# Nanobody Design Against a DUF3108 Domain-Containing Protein

The most distinctive feature of this site is a tyrosine on a target helix, with a phenylalanine directly after it in the chain. Together they offer a binder a broad aromatic surface. The target is the DUF3108 domain-containing protein from Hydrogenivirga, and the binder is a nanobody, a single antibody domain that makes most of its contacts through three loops, CDR1 to CDR3.

Target sequence: MKALVVLTLTALSLSPASDKFELKPYLFKSYERYIYDYREVFRGVRNTGRFEIVIRKKGKEYEVTIGGRYREWEGVVSERFTDASEVAGFVLMKSYFNHHWLIPLTRTLFSKALVKVLRAKNLDLSPGVKKLDEDTLRVVRKCKVGGLSGRMIEILKGKEVVFRLCLSPYTSLPTYVYKKSEEGNLYEIKLLEYSDLK

Starting nanobody sequence: QVQLVESGGGLVQAGGTLKLSCAASGSISDMLVMAWYRQAPGKQRELVASIFIDGGTRYADSVKGRFTISKDNAENTLYLRMNSLKPEDTAVYYCKALREERDQLVAYWGQGTQVTVSS

Here is the predicted structure of the unmutated complex.
Amino acid sequence: MKALVVLTLTALSLSPASDKFELKPYLFKSYERYIYDYREVFRGVRNTGRFEIVIRKKGKEYEVTIGGRYREWEGVVSERFTDASEVAGFVLMKSYFNHHWLIPLTRTLFSKALVKVLRAKNLDLSPGVKKLDEDTLRVVRKCKVGGLSGRMIEILKGKEVVFRLCLSPYTSLPTYVYKKSEEGNLYEIKLLEYSDLK
Amino acid sequence: QVQLVESGGGLVQAGGTLKLSCAASGSISDMLVMAWYRQAPGKQRELVASIFIDGGTRYADSVKGRFTISKDNAENTLYLRMNSLKPEDTAVYYCKALREERDQLVAYWGQGTQVTVSS
Repeated sequence: MKALVVLTLTALSLSPASDKFELKPYLFKSYERYIYDYREVFRGVRNTGRFEIVIRKKGKEYEVTIGGRYREWEGVVSERFTDASEVAGFVLMKSYFNHHWLIPLTRTLFSKALVKVLRAKNLDLSPGVKKLDEDTLRVVRKCKVGGLSGRMIEILKGKEVVFRLCLSPYTSLPTYVYKKSEEGNLYEIKLLEYSDLK
Repeated sequence: QVQLVESGGGLVQAGGTLKLSCAASGSISDMLVMAWYRQAPGKQRELVASIFIDGGTRYADSVKGRFTISKDNAENTLYLRMNSLKPEDTAVYYCKALREERDQLVAYWGQGTQVTVSS
């Protein structure tokens, strides 16, 4: 079973008549740097955060360094991984014990909602609308975030957007995540800067 | 509330194999992470292996290549298959789960199962 934390999009050349992007197993590049801006409305209170994620290849491993701030908390963690699928669990465990500034990443980039969307059967990344059930639509459209083009996957319940995810073929991590919880809380992370050059 | 109950521990000779189970009283399909911890006499509790909701796993260096964490959402059970057991693996093994409930993280622990590896 392969973990789907990161999407690699493949541009379609032609003639199967759809723009077929396919989800692929998450693979980090040899160097990547992400700057994200985070905003939330949690139980009626607006909070913000800022995160830097740096990925460096170190032999057969990747060193992932995450620095950031959220509310009154700030910090930096760094760890080596042999497989990108290990990162989400690491972040979740660290945020639970004593690195609370990581909580925004567990609500967005490494959220249950994101995993559910990416694991949907027959997910088609061509622009369009698909009815998932009586009250739920999935809309795929073009997006551009942080100067990077990609595909936006939106989930609507009724007329309300409850989830948005922008995936770019130029990055290993999403460029945008928005989620509205059943409790009415709002969470948003947006890529401000990306570099794959040291 | 979700209850976690471990089983499958016991006495085994070095080089042997055991499979631990952690049965949950409710659904595990929405647990963000489930994990095995162990505590040997006179030592602090340590993380052995974890599995994230997307299937991603992570292992302590001391068990990589020998232990495999897995889960069965249909049976609401977490597993730890332990191969090539060493006396150093002797410990009480605990199951843990973290779930997001009403936008908050809630932890559940089992009471543990003893694993003893004789030389």

Residues in both chains are numbered sequentially, not by an antibody scheme. The structures and the effects on binding were all computed by a prediction model; they are plausible guesses, and nothing here was measured.

The tyrosine is Y96 of the target, followed by F97. Nearby, target residues A88, G89, L92 and M93 formed a greasy helical surface, with K112, V115 and R119 on one side of the site and the acids E79 and E86 on another. In the starting nanobody, L98, L105 and A107 of CDR3 lay against Y96, while R58 of CDR2 paired with E79 and E86. Each variant below was compared with the working design, meaning the best one so far.

## F52→W/K96→I/R102→Y

This variant combined F52→W in CDR2 with K96→I and R102→Y in CDR3. The triple swap was predicted to be severely damaging, and the working design stayed as it was. The nanobody's F52 had been resting on target residues A88, G89 and L92, R102 had been lying against E183, and K96 had made only slight contact with Y96 and F97. The model gave no reliable placement for any of the three replacements. One possible factor is the lost positive charge beside the acidic E183, but the swaps came together and none can be singled out.

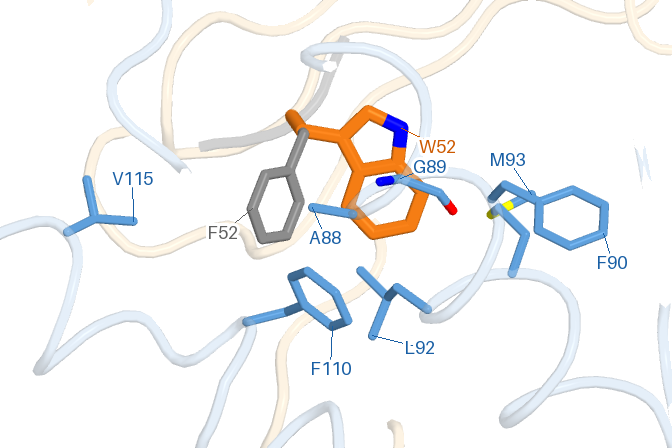
Close-up of F52→W laid onto the earlier design's position, with the old side chain gray, the new one orange, and target residues A88, G89, F90, L92, M93, F110 and V115 blue. In every panel, a dashed line is a polar contact in that particular model; the description keeps to bonds found in a majority of the models.

## D103→E

D103→E was a single swap in CDR3, from one acid to a slightly longer one. Computed binding went down by a large margin, so D103 was kept. In the working design, D103 hydrogen-bonded to target residues S181, N185 and Y187 and also lay against Y187. The model could not place E103 with confidence. Since the charge was unchanged, the likely problem was length: the extra carbon may not have fitted where the shorter acid did.

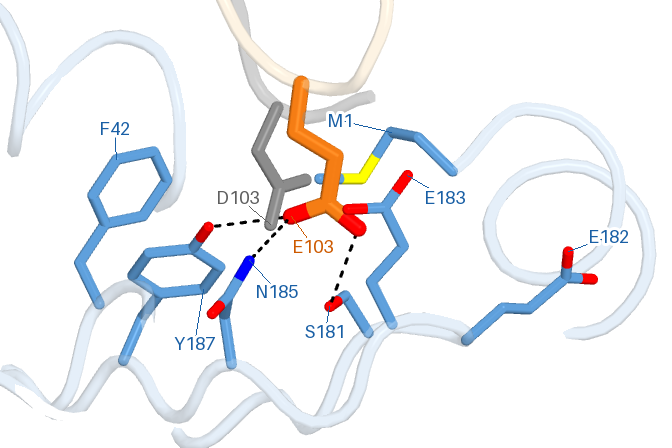
Close-up of D103→E with target residues M1, F42, S181, E182, E183, N185 and Y187.

## D54→G

D54→G removed a whole side chain from CDR2. The variant ranked far worse, and the working design was left unchanged. D54 had touched V115 of the target with its side chain, while its backbone hydrogen-bonded to R119. No trustworthy position was found for G54. Glycine has no side chain to cover V115, and that loss probably contributed.

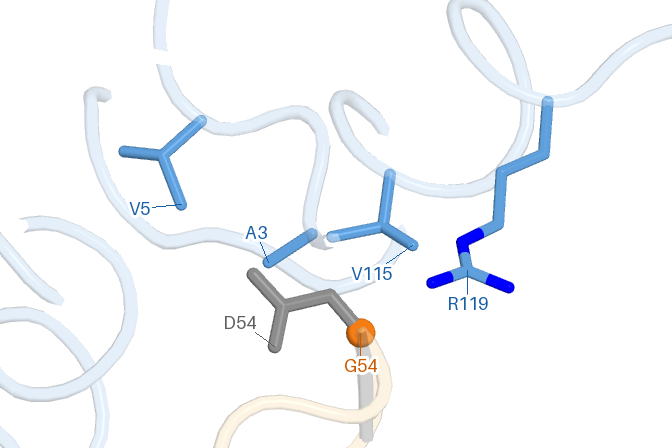
Close-up of D54→G laid onto the earlier design's position, with target residues A3, V5, V115 and R119.

## F52→Y/D54→N/Q104→R

This variant made two swaps in CDR2, F52→Y and D54→N, and one in CDR3, Q104→R. Together they were predicted to be advantageous, by a clear but not dramatic step, and the variant became the working design. Y52 kept the contacts of F52 with the target's A88, G89 and L92, and its side chain added a hydrogen bond to the backbone of F110. N54 now leaned on T8 instead of V115. R104 sat close to the target's R43, a pairing of like charges that looks unhelpful by itself. The new hydroxyl of Y52 is a plausible source of the gain, though no variant separated the three swaps.

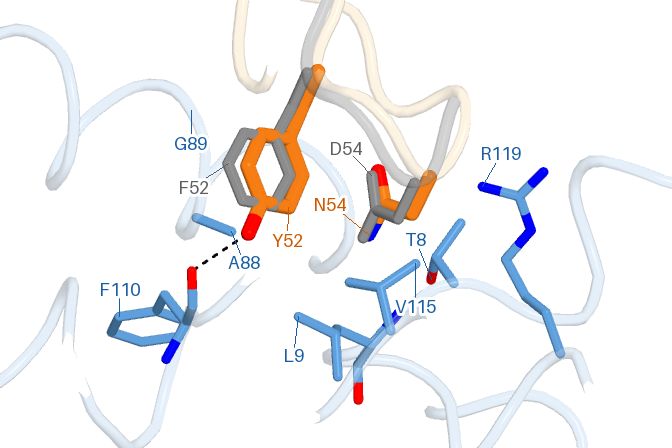
Close-up of F52→Y/D54→N with target residues T8, L9, A88, G89, F110, V115 and R119.

## A107→G

A107→G trimmed a single methyl group from CDR3. The swap was predicted to boost binding greatly, and it was carried forward. A107 had rested on Y96 of the target, whereas G107 hardly met it. In exchange, the nanobody's K96 gained both a hydrogen bond to Y96 and packing against it, and N54 reached V5. The smaller residue may have let the loop sit better against the tyrosine, so that a contact lost at one position was repaid at another.

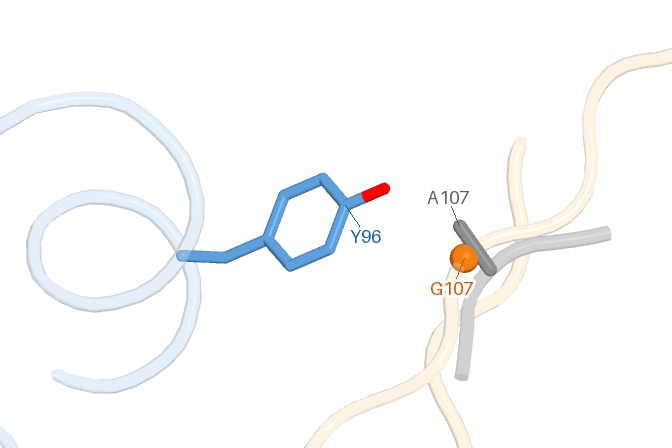
Close-up of A107→G with target residue Y96.

## L32→F

L32→F put a larger, aromatic side chain into CDR1. It was predicted to destabilize the complex strongly, and L32 stayed. The direct contacts barely explain this, because F32 touched the same target residues as L32 had, L92 and K112. The change showed up in CDR3, where R102 and D103 lost their packing on E183, and D103 was left with its negative charge near that acid. The bulk of the ring may have disturbed the fit at a distance, but this is a tentative reading.

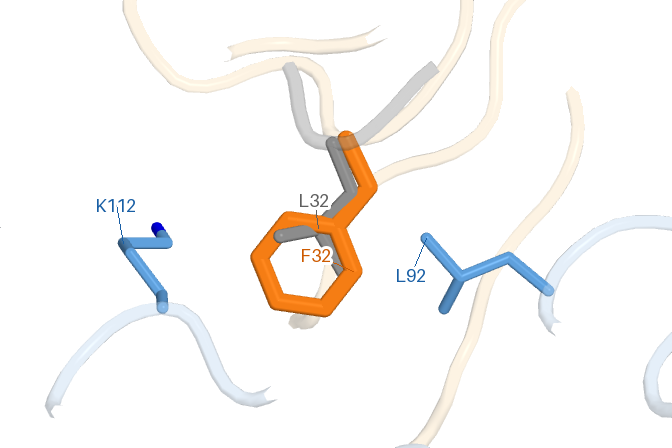
Close-up of L32→F with target residues L92 and K112.

## E100→Y

E100→Y replaced an acid in CDR3 with an aromatic residue. Computed binding dropped sharply, and the working design did not change. E100 had formed a salt bridge with K179 of the target. Y100 could not be placed reliably, and as an uncharged residue it could not have renewed that salt bridge, which is the likeliest reason for the fall.

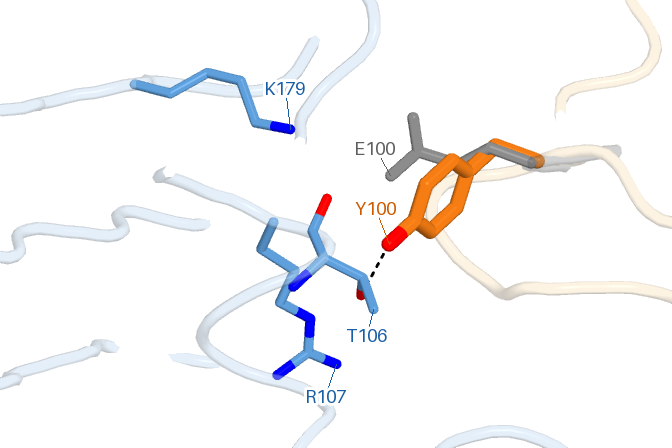
Close-up of E100→Y with target residues T106, R107 and K179.

## V33→F/G55→Y/D103→A

This variant joined V33→F in CDR1, G55→Y in CDR2 and D103→A in CDR3. The combination was predicted to be highly damaging and was dropped. V33 had packed on the target's L92 and M93, G55 had only grazed V5, and D103 had held its hydrogen bonds to S181, N185 and Y187. All three new residues lacked a dependable placement. Alanine's side chain cannot hydrogen-bond, so D103→A probably hurt, but the two bulkier residues arrived with it and the blame cannot be divided.

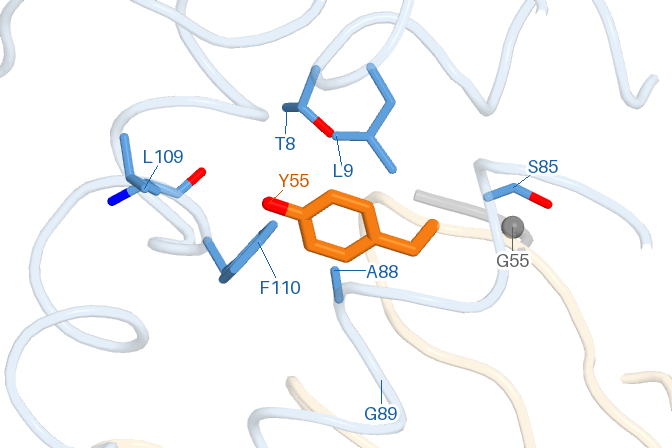
Close-up of G55→Y laid onto the earlier design's position, with target residues T8, L9, S85, A88, G89, L109 and F110.

## K96→F

K96→F exchanged a charged CDR3 residue for an aromatic one. The variant ranked better by a clear margin and became the working design. K96 had hydrogen-bonded to Y96 of the target and packed on it. F96 gave up that bond but spread over M93, Y96 and F97. Elsewhere, G107 gained a backbone hydrogen bond to Y96, while Y52 lost V115 and N54 lost V5. An aromatic ring suits this greasy, aromatic part of the target, which probably outweighed the lost hydrogen bond.

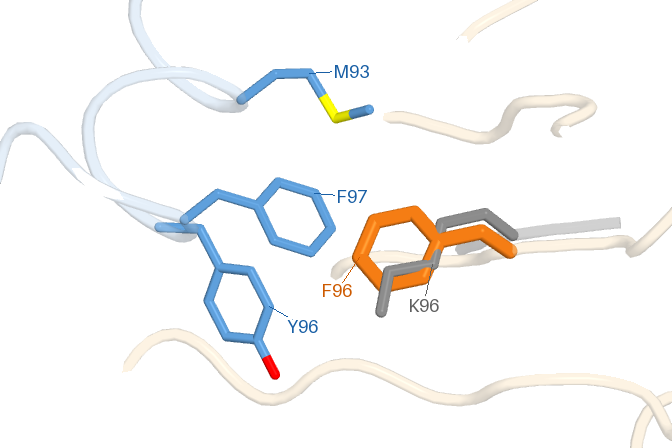
Close-up of K96→F with target residues M93, Y96 and F97.

## V106→I

V106→I lengthened a hydrophobic CDR3 side chain by one carbon. It was predicted to be tolerated, with no real change, and V106 was retained. Both side chains made only marginal contact with Y96 of the target. With so little interface at this position, a small change in size probably had little to act on.

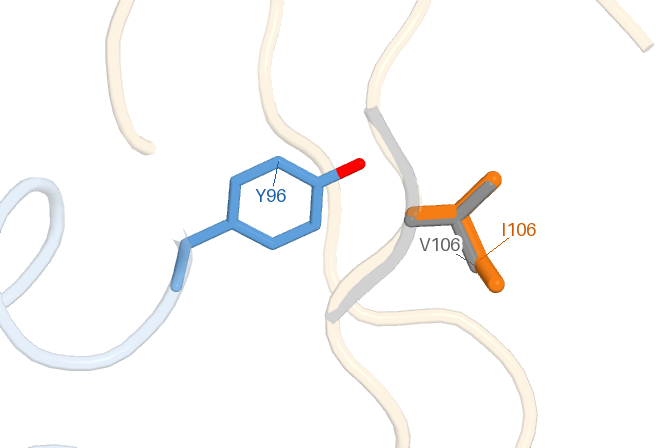
Close-up of V106→I with target residue Y96.

## G56→L

G56→L added a greasy side chain to CDR2. Computed binding held level, and the working design kept G56. The glycine had just brushed S85 of the target, while L56 lay against E86. Around it, Y52 gained M93 but lost A88 and its hydrogen bond to the backbone of F110, R104 packed on R43, and I53 let go of K112. These gains and losses may roughly have cancelled.

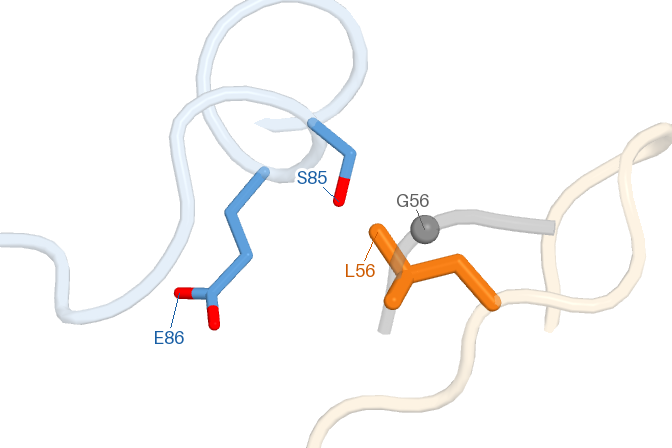
Close-up of G56→L with target residues S85 and E86.

## Y52→D

Y52→D replaced an aromatic CDR2 residue with a small acid. The swap was predicted to be neutral overall, so Y52 remained. Y52 had covered A88, G89 and L92 of the target and hydrogen-bonded to the backbone of F110. D52 touched only G89, but its side chain hydrogen-bonded to that residue's backbone, and N54 picked up V115. The new polar contact may have made up for the lost packing.

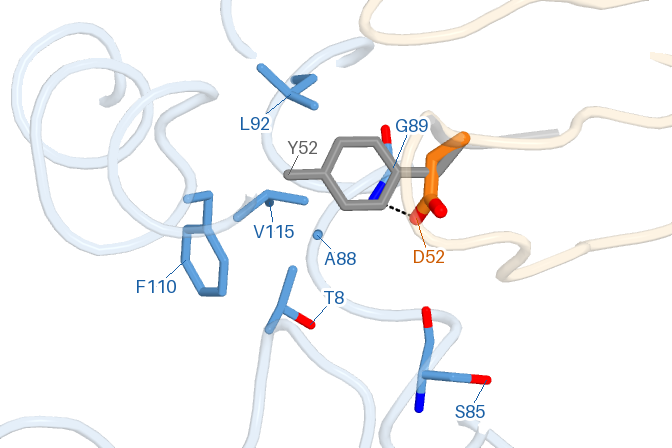
Close-up of Y52→D with target residues T8, S85, A88, G89, L92, F110 and V115.

## L98→V

L98→V shortened a hydrophobic CDR3 side chain. The variant ranked about even with the working design, which kept L98. Leucine and valine both packed on L92 and Y96 of the target. Either greasy side chain seems to serve against this hydrophobic patch.

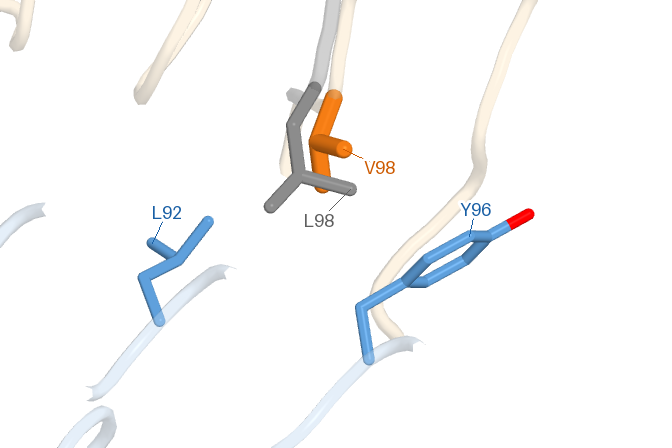
Close-up of L98→V with target residues L92 and Y96.

## N54→L

N54→L turned a polar CDR2 residue into a hydrophobic one. It was predicted to stabilize the complex, a clear improvement, and was carried forward. N54 had hydrogen-bonded to R119 of the target through its backbone, whereas L54 packed on L7, V115 and R119. Nearby, D30 formed a salt bridge with K112, V33 reached G89, and I53 moved from K112 to V115. Y52 lost its bond to the backbone of F110. Leucine probably suited the greasy L7 and V115 better than the polar asparagine did.

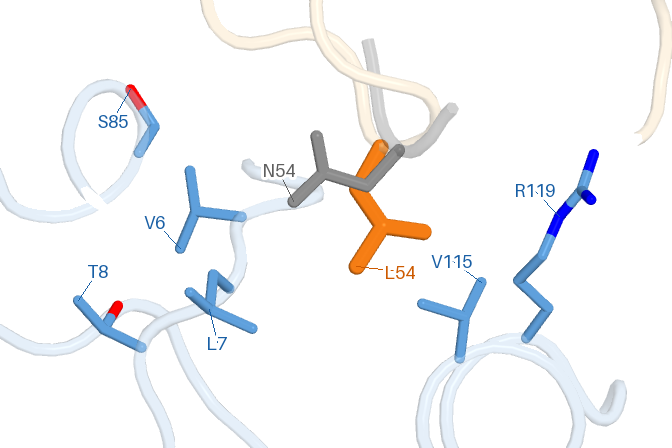
Close-up of N54→L with target residues V6, L7, T8, S85, V115 and R119.

## S29→D

S29→D introduced a negative charge into CDR1. The swap was predicted to make no appreciable difference, and S29 was kept. The residue's backbone hydrogen bond to R119 of the target survived, and D29 added a salt bridge to the same arginine. The contacts alone would suggest a gain, so they do not explain the level result.

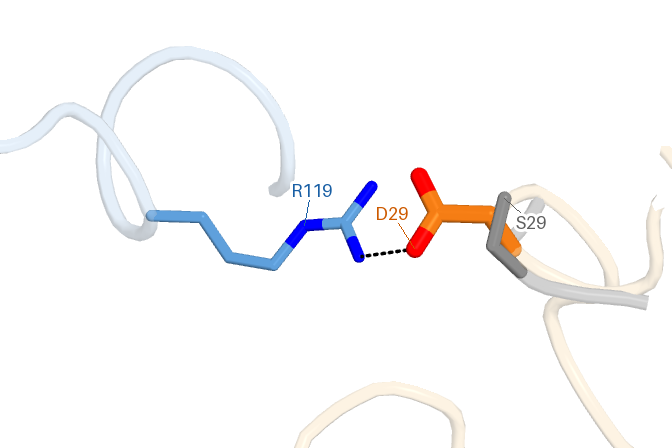
Close-up of S29→D with target residue R119.

## D103→T/L105→A/G107→A

This variant changed three CDR3 positions: D103→T, L105→A and G107→A. The set was predicted to diminish binding heavily and was not adopted. D103 had hydrogen-bonded to S181, N185 and Y187 of the target, but T103 made only faint contacts, with T106, R107, K179 and Y187. A105 kept L92 and Y96 but lost T106, and A107 packed on Y96 where G107 had made a backbone hydrogen bond. The whole nanobody also shifted, and V33 lost L92 while Y37 lost M93. Losing the acid probably mattered, but the three swaps cannot be separated.

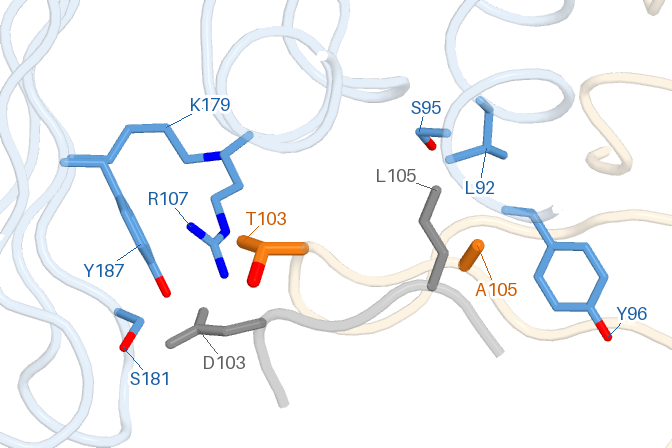
Close-up of D103→T/L105→A with target residues L92, S95, Y96, R107, K179, S181 and Y187.

## The final design

The best design overall was the one reached with N54→L. Relative to the starting nanobody it carried F52→Y, D54→L, K96→F, Q104→R and A107→G, and its predicted ranking was far better.

Final nanobody sequence: QVQLVESGGGLVQAGGTLKLSCAASGSISDMLVMAWYRQAPGKQRELVASIYILGGTRYADSVKGRFTISKDNAENTLYLRMNSLKPEDTAVYYCFALREERDRLVGYWGQGTQVTVSS

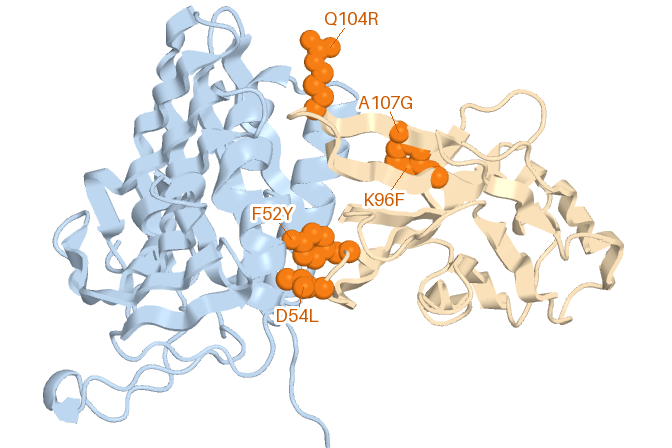
The whole final complex, with the target pale blue, the nanobody pale orange, and the side chains that differ from the start shown as orange spheres.

## What this target wants from a binder

The predictions favor a binder with a greasy center and well-placed charges at its edges.

At the center, against the target's L92, M93, Y96 and F97, they favor an aromatic side chain at position 96, where phenylalanine outranked lysine. Position 98 wants a hydrophobic residue, and leucine and valine did equally well. Position 107 favors glycine: removing alanine's methyl brought a large predicted gain, and a later variant that restored alanine, along with two other swaps, fell far behind. In CDR1, leucine is preferred to phenylalanine at position 32, even though both touched the same residues.

Beside L7, V115 and R119, position 54 needs a side chain, and a hydrophobic one looks best. Glycine was heavily penalized, and leucine outranked asparagine.

At the charged edge, the predictions favor aspartate at position 103, facing S181, N185 and Y187. Glutamate alone was much worse, and alanine and threonine failed in combinations. Glutamate at position 100 faced K179, and tyrosine was a poor substitute. R58 kept its salt bridges to E79 and E86 in the final design; it was never varied, so its importance is inferred from contacts alone.

Other positions were more forgiving. Tyrosine and aspartate ranked alike at position 52, and the single swaps tried at 29, 56 and 106 changed little. Whether R104 helps is unresolved, since it arrived with two other swaps and sits near the target's R43.

What the predictions advise against is lengthening the acid at 103, giving up the charge at 100, emptying position 54, or enlarging position 32. They also caution that a new contact, such as the salt bridge from D29, does not guarantee stronger predicted binding.